Substitutions in a nanobody against a bacterial transcriptional regulator

The target is a bacterial transcriptional regulator, possibly one domain of it: MTERADVVTLTYLVYDSSLESEVMEFLSDFEIRHFTQWLDILGKGGHSEPRLNSHTWPGTNHVVAILADKATEDHLYTLVAHVRKKTPGVGIKAFTVPVLRHS

The starting nanobody, numbered sequentially along the chain, is: EVQLVESGGGLVQAGGSLRLSCAASGSISDSISLRWYRQAPGKQRELVASIMSSGVIVYVDSVKGRFTISRDNAENTLYLQMNSLKPEDTAVYYCWDRTKENPPRVYWGQGTQVTVSS

Predicted structure:
Amino acid sequence: MTERADVVTLTYLVYDSSLESEVMEFLSDFEIRHFTQWLDILGKGGHSEPRLNSHTWPGTNHVVAILADKATEDHLYTLVAHVRKKTPGVGIKAFTVPVLRHS
Amino acid sequence: EVQLVESGGGLVQAGGSLRLSCAASGSISDSISLRWYRQAPGKQRELVASIMSSGVIVYVDSVKGRFTISRDNAENTLYLQMNSLKPEDTAVYYCWDRTKENPPRVYWGQGTQVTVSS
């Protein structure tokens, strides 16, 4: 028997460090005040080009992890879609995992 | 300080359309985000649509595909085009502005009534 408590998920937003201001403004505007962030993470995606280019630009990423309800999750995916449309050469992605238990 | 005045509400048949306007006394080009909220009788106020300065647009699921938020920075006006209206869209609709003041501030309009008859 599963109730509304199961609608909480953990979403990871992985994005090029150049998007930091836009991501933080989005989080602030929707009052998403609780998240874990990793800065300057190196990453290499299997997608289009930009970070394959030089070691001095290795595709430095930031990651935020947000434990949130369905509405907040949907907002995060809207942000991803928007950025991909607006700046198709700049990397951003999200993935969501179910949360079996949290404090 | 920003004053927000909604207009364009009224009575409309289900399936009809309305366009709400929100006139701002200050420049909306400097807003962090602009939103429409609505409150049906006996219910909590809920987000309907949001447009951020970045261009990000968010809708509540129940209005997606039917409502369109837009703004005209030259006229300092926020709009909500409401198509295919349903009785469950009946509510007072409020304009909302989060400005780039320091610290940022939120302003609310007085609301405009939308009534959708079946």
């Amino acid at each position: 028997m599963t109730e509304r408590a199961d609608v909480v998920t953990l979403t990871y937003l992985v994005y090029d460090s150049s998007l930091e201001s836009e991501v933080m403004e989005f989080l602030s505007d929707f009052e998403i005040r609780h998240f874990t962030q990793w800065l300057d993470i190196l990453g290499k995606g299997g997608h289009s080009e930009p970070r394959l280019n030089s070691h001095t630009w290795p595709g430095t990423n930031h990651v935020v992890a947000i434990l949130a309800d369905k509405a907040t999750e949907d907002h995060l995916y809207t942000l991803v879609a928007h950025v991909r449309k607006k700046t198709p050469g700049v990397g951003i992605k999200a993935f969501t995992v179910p949360v079996l238990r949290h404090s | 300080e920003v004053q927000l005045v909604e207009s364009g509400g009224g009575l409309v048949q289900a399936g009809g359309s309305l366009r709400l306007s929100c006139a701002a006394s200050g420049s909306i080009s400097d807003s962090i985000s602009l939103r429409w909220y609505r409150q049906a009788p006996g219910k909590q106020r809920e987000l309907v649509a949001s447009i951020m300065s970045s261009g990000v647009i968010v809708y509540v699921d129940s209005v997606k595909g039917r409502f369109t938020i837009s703004r005209d920075n030259a006229e300092n006006t926020l709009y909500l085009q409401m198509n295919s209206l349903k009785p469950e869209d009946t509510a007072v609709y409020y304009c909302w502005d989060r400005t780039k003041e320091n610290p940022p501030r939120v302003y609310w309009g007085q609301g405009t009534q939308v009534t959708v008859s079946s």

All structures and outcomes here are computed predictions, with no experimental check.

The first candidate is p.Arg98Leu, in the nanobody's CDR3, and predicted affinity falls. Arg98 forms a salt bridge with target Asp29 and a hydrogen bond to the backbone of target Ser28. Leucine can do neither, and the model finds no convincing bound arrangement, which suggests that this acidic spot needs a charged, hydrogen-bonding partner. The starting design remains the parent sequence.

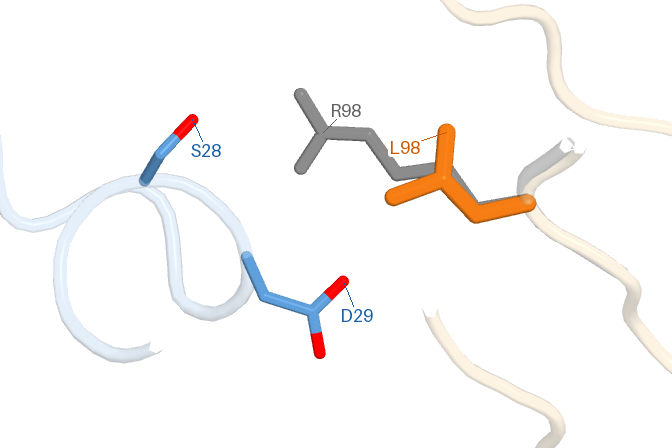
p.Arg98Leu overlaid on the parent's pose near target Ser28 and Asp29, with the old side chain gray, the new one orange and target residues blue. The close-ups each come from a single predicted structure, whose polar contacts are dashed; the text counts only contacts that most of the models share.

With p.Ile32Leu + p.Met52Leu, in CDR1 and CDR2 respectively, predicted affinity falls. In the parent, Ile32 rests against target Glu25, while Met52 lies across target Glu25, Phe26 and Asp29. The candidate cannot be placed reliably and is dropped. Both substitutions keep hydrophobic character, so shape may matter: branched leucine might not follow the surface as flexible methionine does. Either change could be responsible.

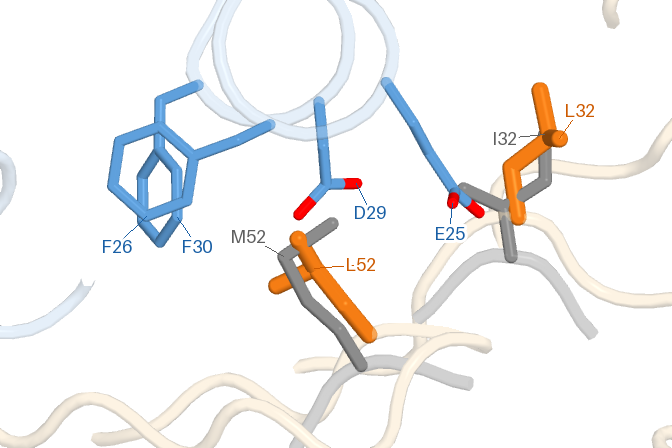
p.Ile32Leu + p.Met52Leu beside target Glu25, Phe26, Asp29 and Phe30.

Next comes p.Ser33Phe + p.Ser54Ala, again spanning CDR1 and CDR2, and predicted affinity falls. Ser33 hydrogen-bonds to target Asp29; Ser54 touches target Glu22 and uses its backbone to bond with target His82 and Lys86. Alanine retains that backbone, whereas phenylalanine replaces a hydrogen-bond donor with a bulky ring. That makes position 33 the likelier suspect, though this pair, which yields no dependable complex, cannot settle it.

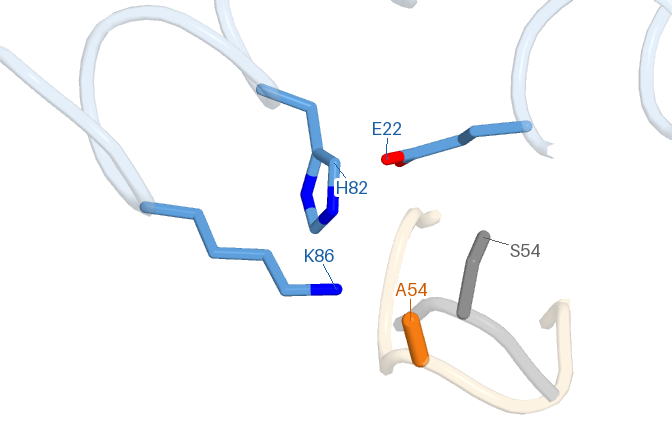
p.Ser54Ala overlaid on the parent's pose, with target Glu22, His82 and Lys86.

The single substitution p.Ile32Gln leaves predicted affinity about level. Glutamine keeps isoleucine's contact with target Glu25 and adds hydrogen bonds to that residue's backbone and to target Ser28. Elsewhere, nanobody Ser53 bonds to target Glu25 and Arg98 settles against target Asp29. The extra contacts bring no clear gain, perhaps because polar groups must give up water to make them. Ile32 stays.

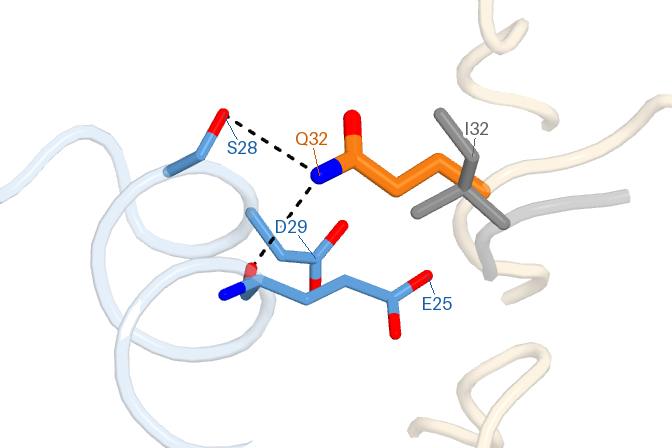
p.Ile32Gln next to target Glu25, Ser28 and Asp29.

For p.Ser54Thr, in CDR2, predicted affinity rises. Threonine preserves the backbone hydrogen bond to target His82, but serine's contacts with target Glu22 and Lys86 drop out, so the contacts do not explain the gain. One possibility is that the branched side chain steadies the loop. This candidate becomes the parent sequence.

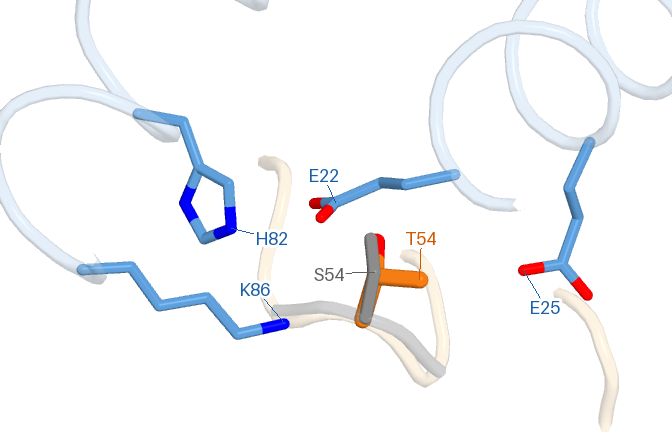
p.Ser54Thr among target Glu22, Glu25, His82 and Lys86.

One residue along, p.Gly55Leu makes predicted affinity fall sharply. Gly55 only grazes target His82, yet with leucine there the model loses any trustworthy binding mode. Glycine allows backbone angles that other residues resist and takes up little room, so the CDR2 turn may need its flexibility, its small size or both.

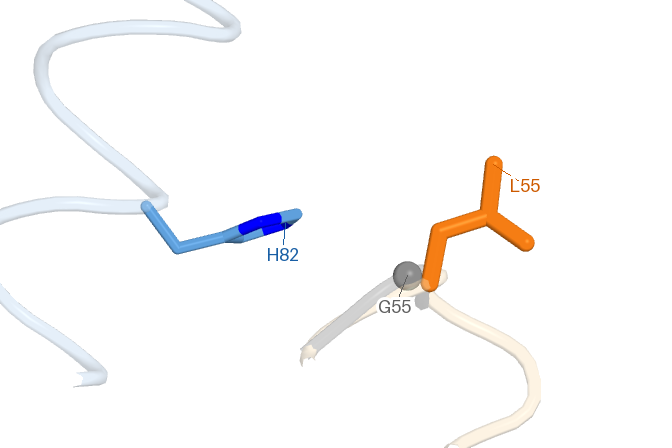
p.Gly55Leu beside target His82.

Predicted affinity under p.Ile32Tyr + p.Val58Phe falls steeply. In this parent, Ile32 just brushes target Glu25 and Asp29, while Val58 of CDR2 sits against target Phe30 and His75. With aromatic rings at both positions, no reliable complex emerges. Crowding is plausible, but the pair does not reveal where, and the parent stands.

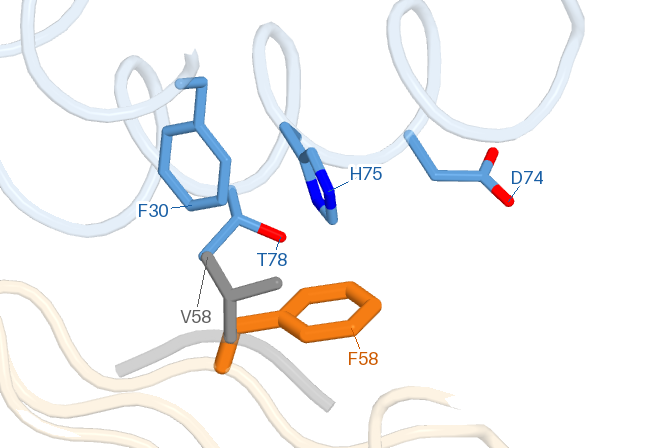
p.Val58Phe with target Phe30, Asp74, His75 and Thr78.

The candidate p.Ser33Lys + p.Ser50Arg brings a large fall in predicted affinity. Ser33 supplies its hydrogen bond to target Asp29, and Ser50, at the start of CDR2, lies against target Phe30. Positive charge might seem suited to an acidic helix, but the candidate has no well-defined pose. These long side chains probably need more room than the serines occupy.

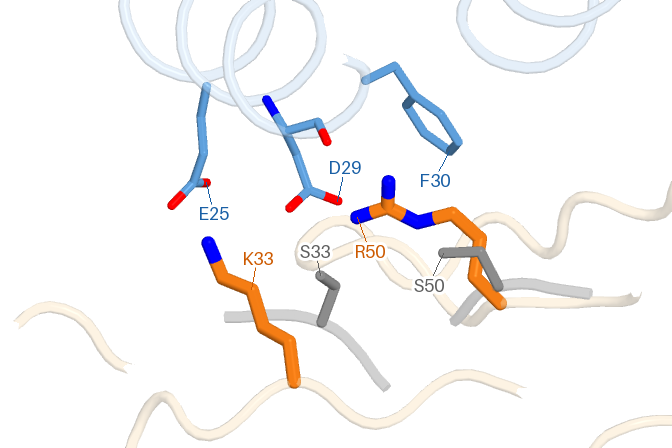
p.Ser33Lys + p.Ser50Arg overlaid on the parent's pose, with target Glu25, Asp29 and Phe30.

When the pair is p.Ser33Lys + p.Arg35Asn, both in CDR1, predicted affinity also falls a long way. Arg35 salt-bridges target Asp29, hydrogen-bonds to its backbone and leans on target Phe30. Asparagine is shorter and neutral, and Ser33's bond to the same aspartate is disturbed too. No convincing complex remains, so a lysine nearby apparently cannot substitute for the original arrangement.

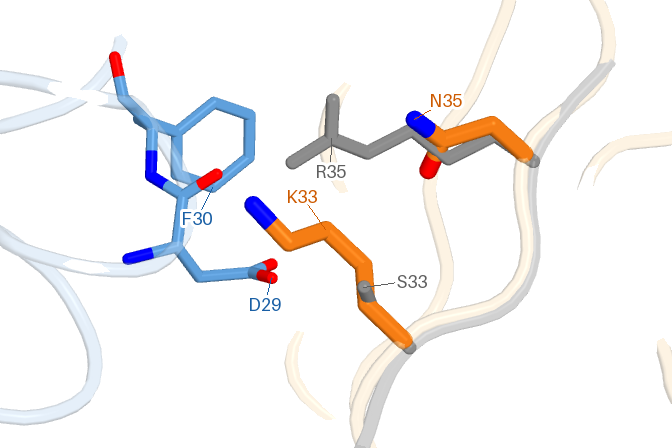
p.Ser33Lys + p.Arg35Asn overlaid on the parent's pose, near target Asp29 and Phe30.

Trying p.Ile32Lys gives essentially unchanged predicted affinity. Isoleucine makes glancing contact with target Glu25 and Asp29; lysine only skims Glu25 and forms no salt bridge. Together with the glutamine result, this suggests a peripheral position that accepts flexible polar side chains without rewarding them. The parent keeps Ile32.

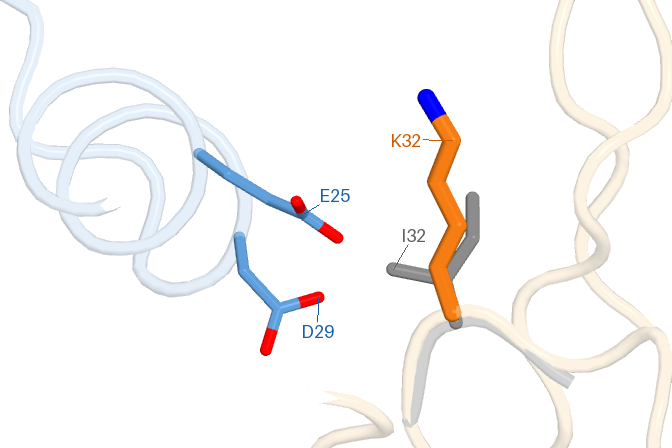
p.Ile32Lys near target Glu25 and Asp29.

With p.Thr54Ser + p.Ile57Thr in CDR2, predicted affinity falls heavily. In the parent, Thr54 bonds through its backbone to target His82, and Ile57 scarcely reaches target Thr78. The candidate has no credible placement. Since the starting design docks with Ser54, the reversal alone seems an insufficient explanation. Ile57 may support the nanobody's own structure, although its effect is not isolated.

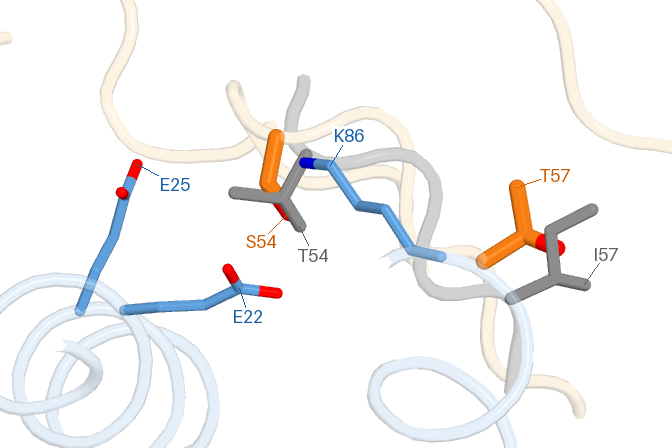
p.Thr54Ser + p.Ile57Thr with target Glu22, Glu25 and Lys86.

Combining p.Val56Gln + p.Arg98Lys produces a steep fall in predicted affinity. Val56, in CDR2, nestles against target Phe26 and His82, and Arg98 pairs with target Asp29. Glutamine brings a polar amide to an aromatic patch, while lysine keeps the charge but lacks arginine's broad hydrogen-bonding group. Either could account for the model's failure to settle on a complex.

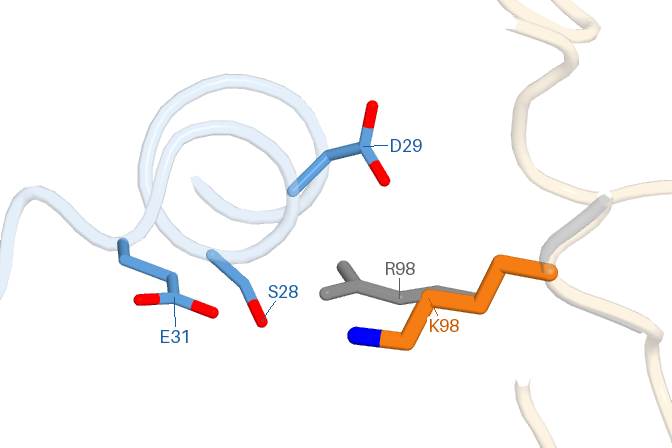
p.Arg98Lys overlaid on the parent's pose, with target Ser28, Asp29 and Glu31.

For p.Ser53Asn + p.Val56Leu, both in CDR2, predicted affinity rises. Ser53 has no consistent target contact, whereas asparagine hydrogen-bonds to target Glu25. Leucine keeps valine's contacts with target Phe26 and His82 and extends to target Thr78 and Leu79, apparently filling this largely hydrophobic patch more fully. Nanobody Thr54 also gains a backbone bond to target Lys86, and Arg98 presses against target Asp29. The credit cannot be divided, and both substitutions enter the parent sequence.

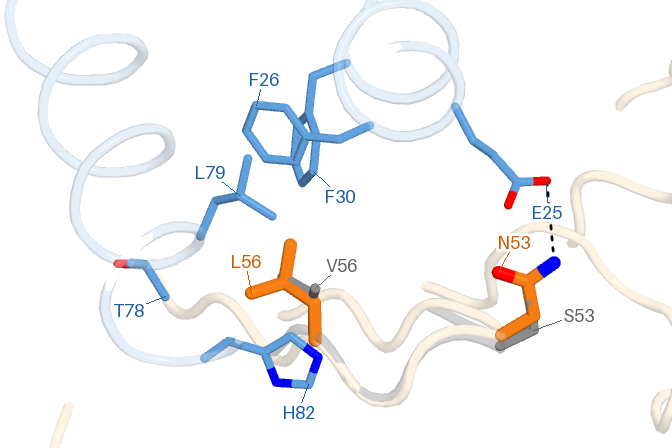
p.Ser53Asn + p.Val56Leu against target Glu25, Phe26, Phe30, Thr78, Leu79 and His82.

On that background, p.Leu56Thr + p.Arg98Ser makes predicted affinity fall drastically. Threonine is shorter and more polar than the leucine covering target Phe26, Thr78, Leu79 and His82. Serine gives up Arg98's salt bridges, which here involve both target Asp29 and Glu31. With a hydrophobic and a charged anchor changed together, the loss of a reliable pose cannot be assigned to one.

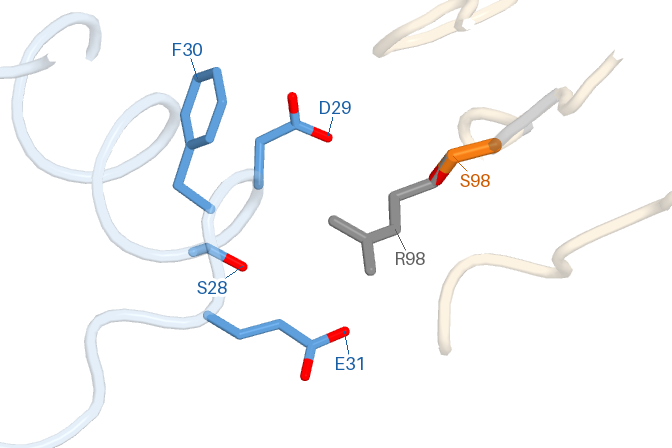
p.Arg98Ser overlaid on the parent's pose, with target Ser28, Asp29, Phe30 and Glu31.

The CDR2 pair p.Ser50Thr + p.Val58Tyr gives a rise in predicted affinity. Ser50 by now only brushes target Asp29 and Phe30, while threonine, a methyl group larger, sits firmly against Phe30. Tyrosine leaves valine's contact with that ring and lies along target His75 and Thr78, and nanobody Leu56 now reaches target Phe30. The side chains seem to share the surface better, though neither substitution is tested alone. Position 58 can evidently hold a ring in this setting, so size there may not explain the earlier phenylalanine pair. Both are carried forward.

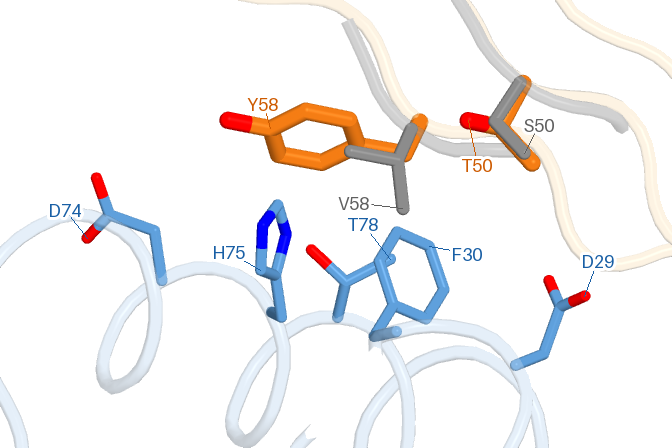
p.Ser50Thr + p.Val58Tyr with target Asp29, Phe30, Asp74, His75 and Thr78.

After p.Thr50Gln, predicted affinity falls sharply. Threonine's snug contact with target Phe30 gives way to a candidate with no dependable pose. Serine and threonine both fit here, while glutamine alone and arginine in a pair do not, which points to a tight space suited to short side chains. Thr50 is retained.

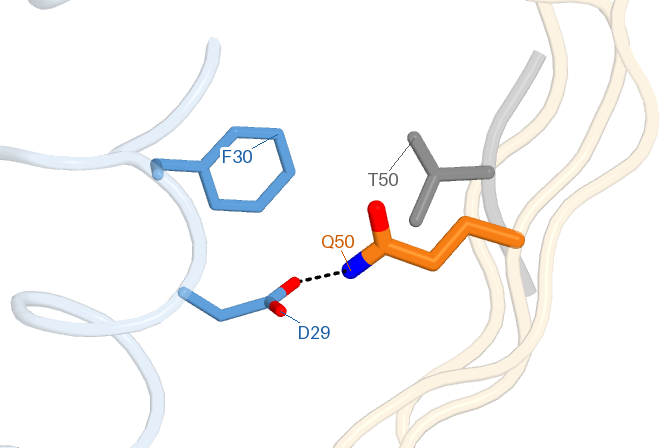
p.Thr50Gln beside target Asp29 and Phe30.

In the candidate p.Ser33Asn + p.Gly55His, predicted affinity falls by a wide margin. The parent has Ser33 bonded to target Asp29 and Gly55 lightly touching target His82; the candidate cannot be docked convincingly. Asparagine can donate a hydrogen bond but is larger than serine. Replacing Gly55 was damaging alone with leucine, so histidine may be enough to explain this result.

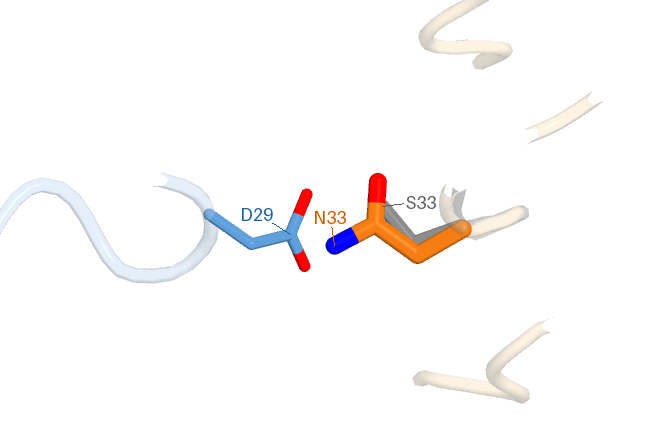
p.Ser33Asn overlaid on the parent's pose, next to target Asp29.

With p.Arg105Val, in CDR3, predicted affinity holds roughly steady. Neither arginine nor valine makes lasting contact with the target, so this charge appears to matter little at the interface. The parent sequence is unchanged.

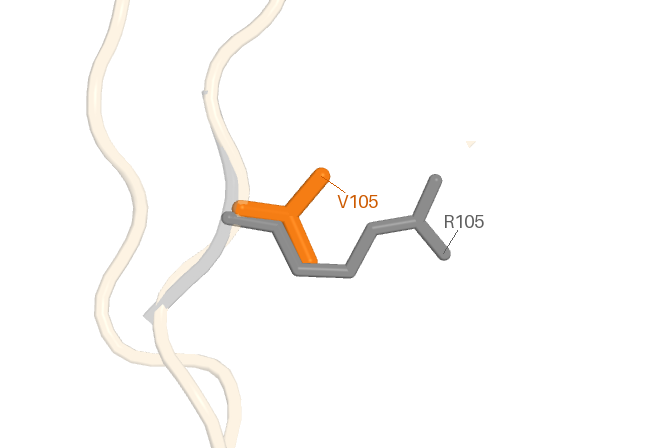
p.Arg105Val, with no target residue close enough to draw.

The best design overall carries p.Ser50Thr + p.Ser53Asn + p.Ser54Thr + p.Val56Leu + p.Val58Tyr, all in CDR2. Its predicted affinity is far above that of the start, and its modelled interface is moderately confident. Its sequence is: EVQLVESGGGLVQAGGSLRLSCAASGSISDSISLRWYRQAPGKQRELVATIMNTGLIYYVDSVKGRFTISRDNAENTLYLQMNSLKPEDTAVYYCWDRTKENPPRVYWGQGTQVTVSS

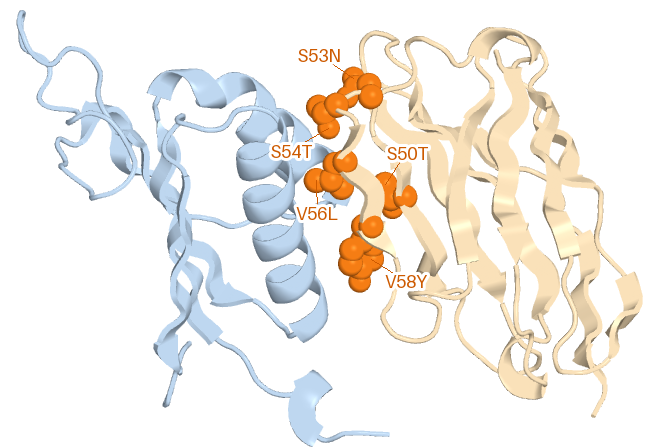
The whole final complex, with the target pale blue, the nanobody pale orange and the side chains that differ from the start as orange spheres.

The predictions favor a binder that surrounds target Asp29 with suitable partners: a small hydroxyl at nanobody position 33 and arginines at 35 and 98, the latter also pairing with target Glu31. Of these, only Arg98 is tested alone.

They also favor close coverage of target Phe26, Phe30, His75, Thr78, Leu79 and His82. On the nanobody, that means a short threonine at 50, flexible methionine at 52, hydrophobic leucine at 56 and tyrosine at 58, with Thr54 offering its backbone to target His82 and glycine at 55. Asn53 arrives with a gain, but its bond to target Glu25 does not persist in the final model.

The predictions argue against long side chains at nanobody position 50, bulk at 55 and loss of Arg98, and more tentatively against larger residues at 33 or polar ones at 56. Positions 32 and 105 offer no predicted gain from the single substitutions tried. Framework Asp61 remains near the like-charged target Asp74, a possible repulsion that no candidate tests.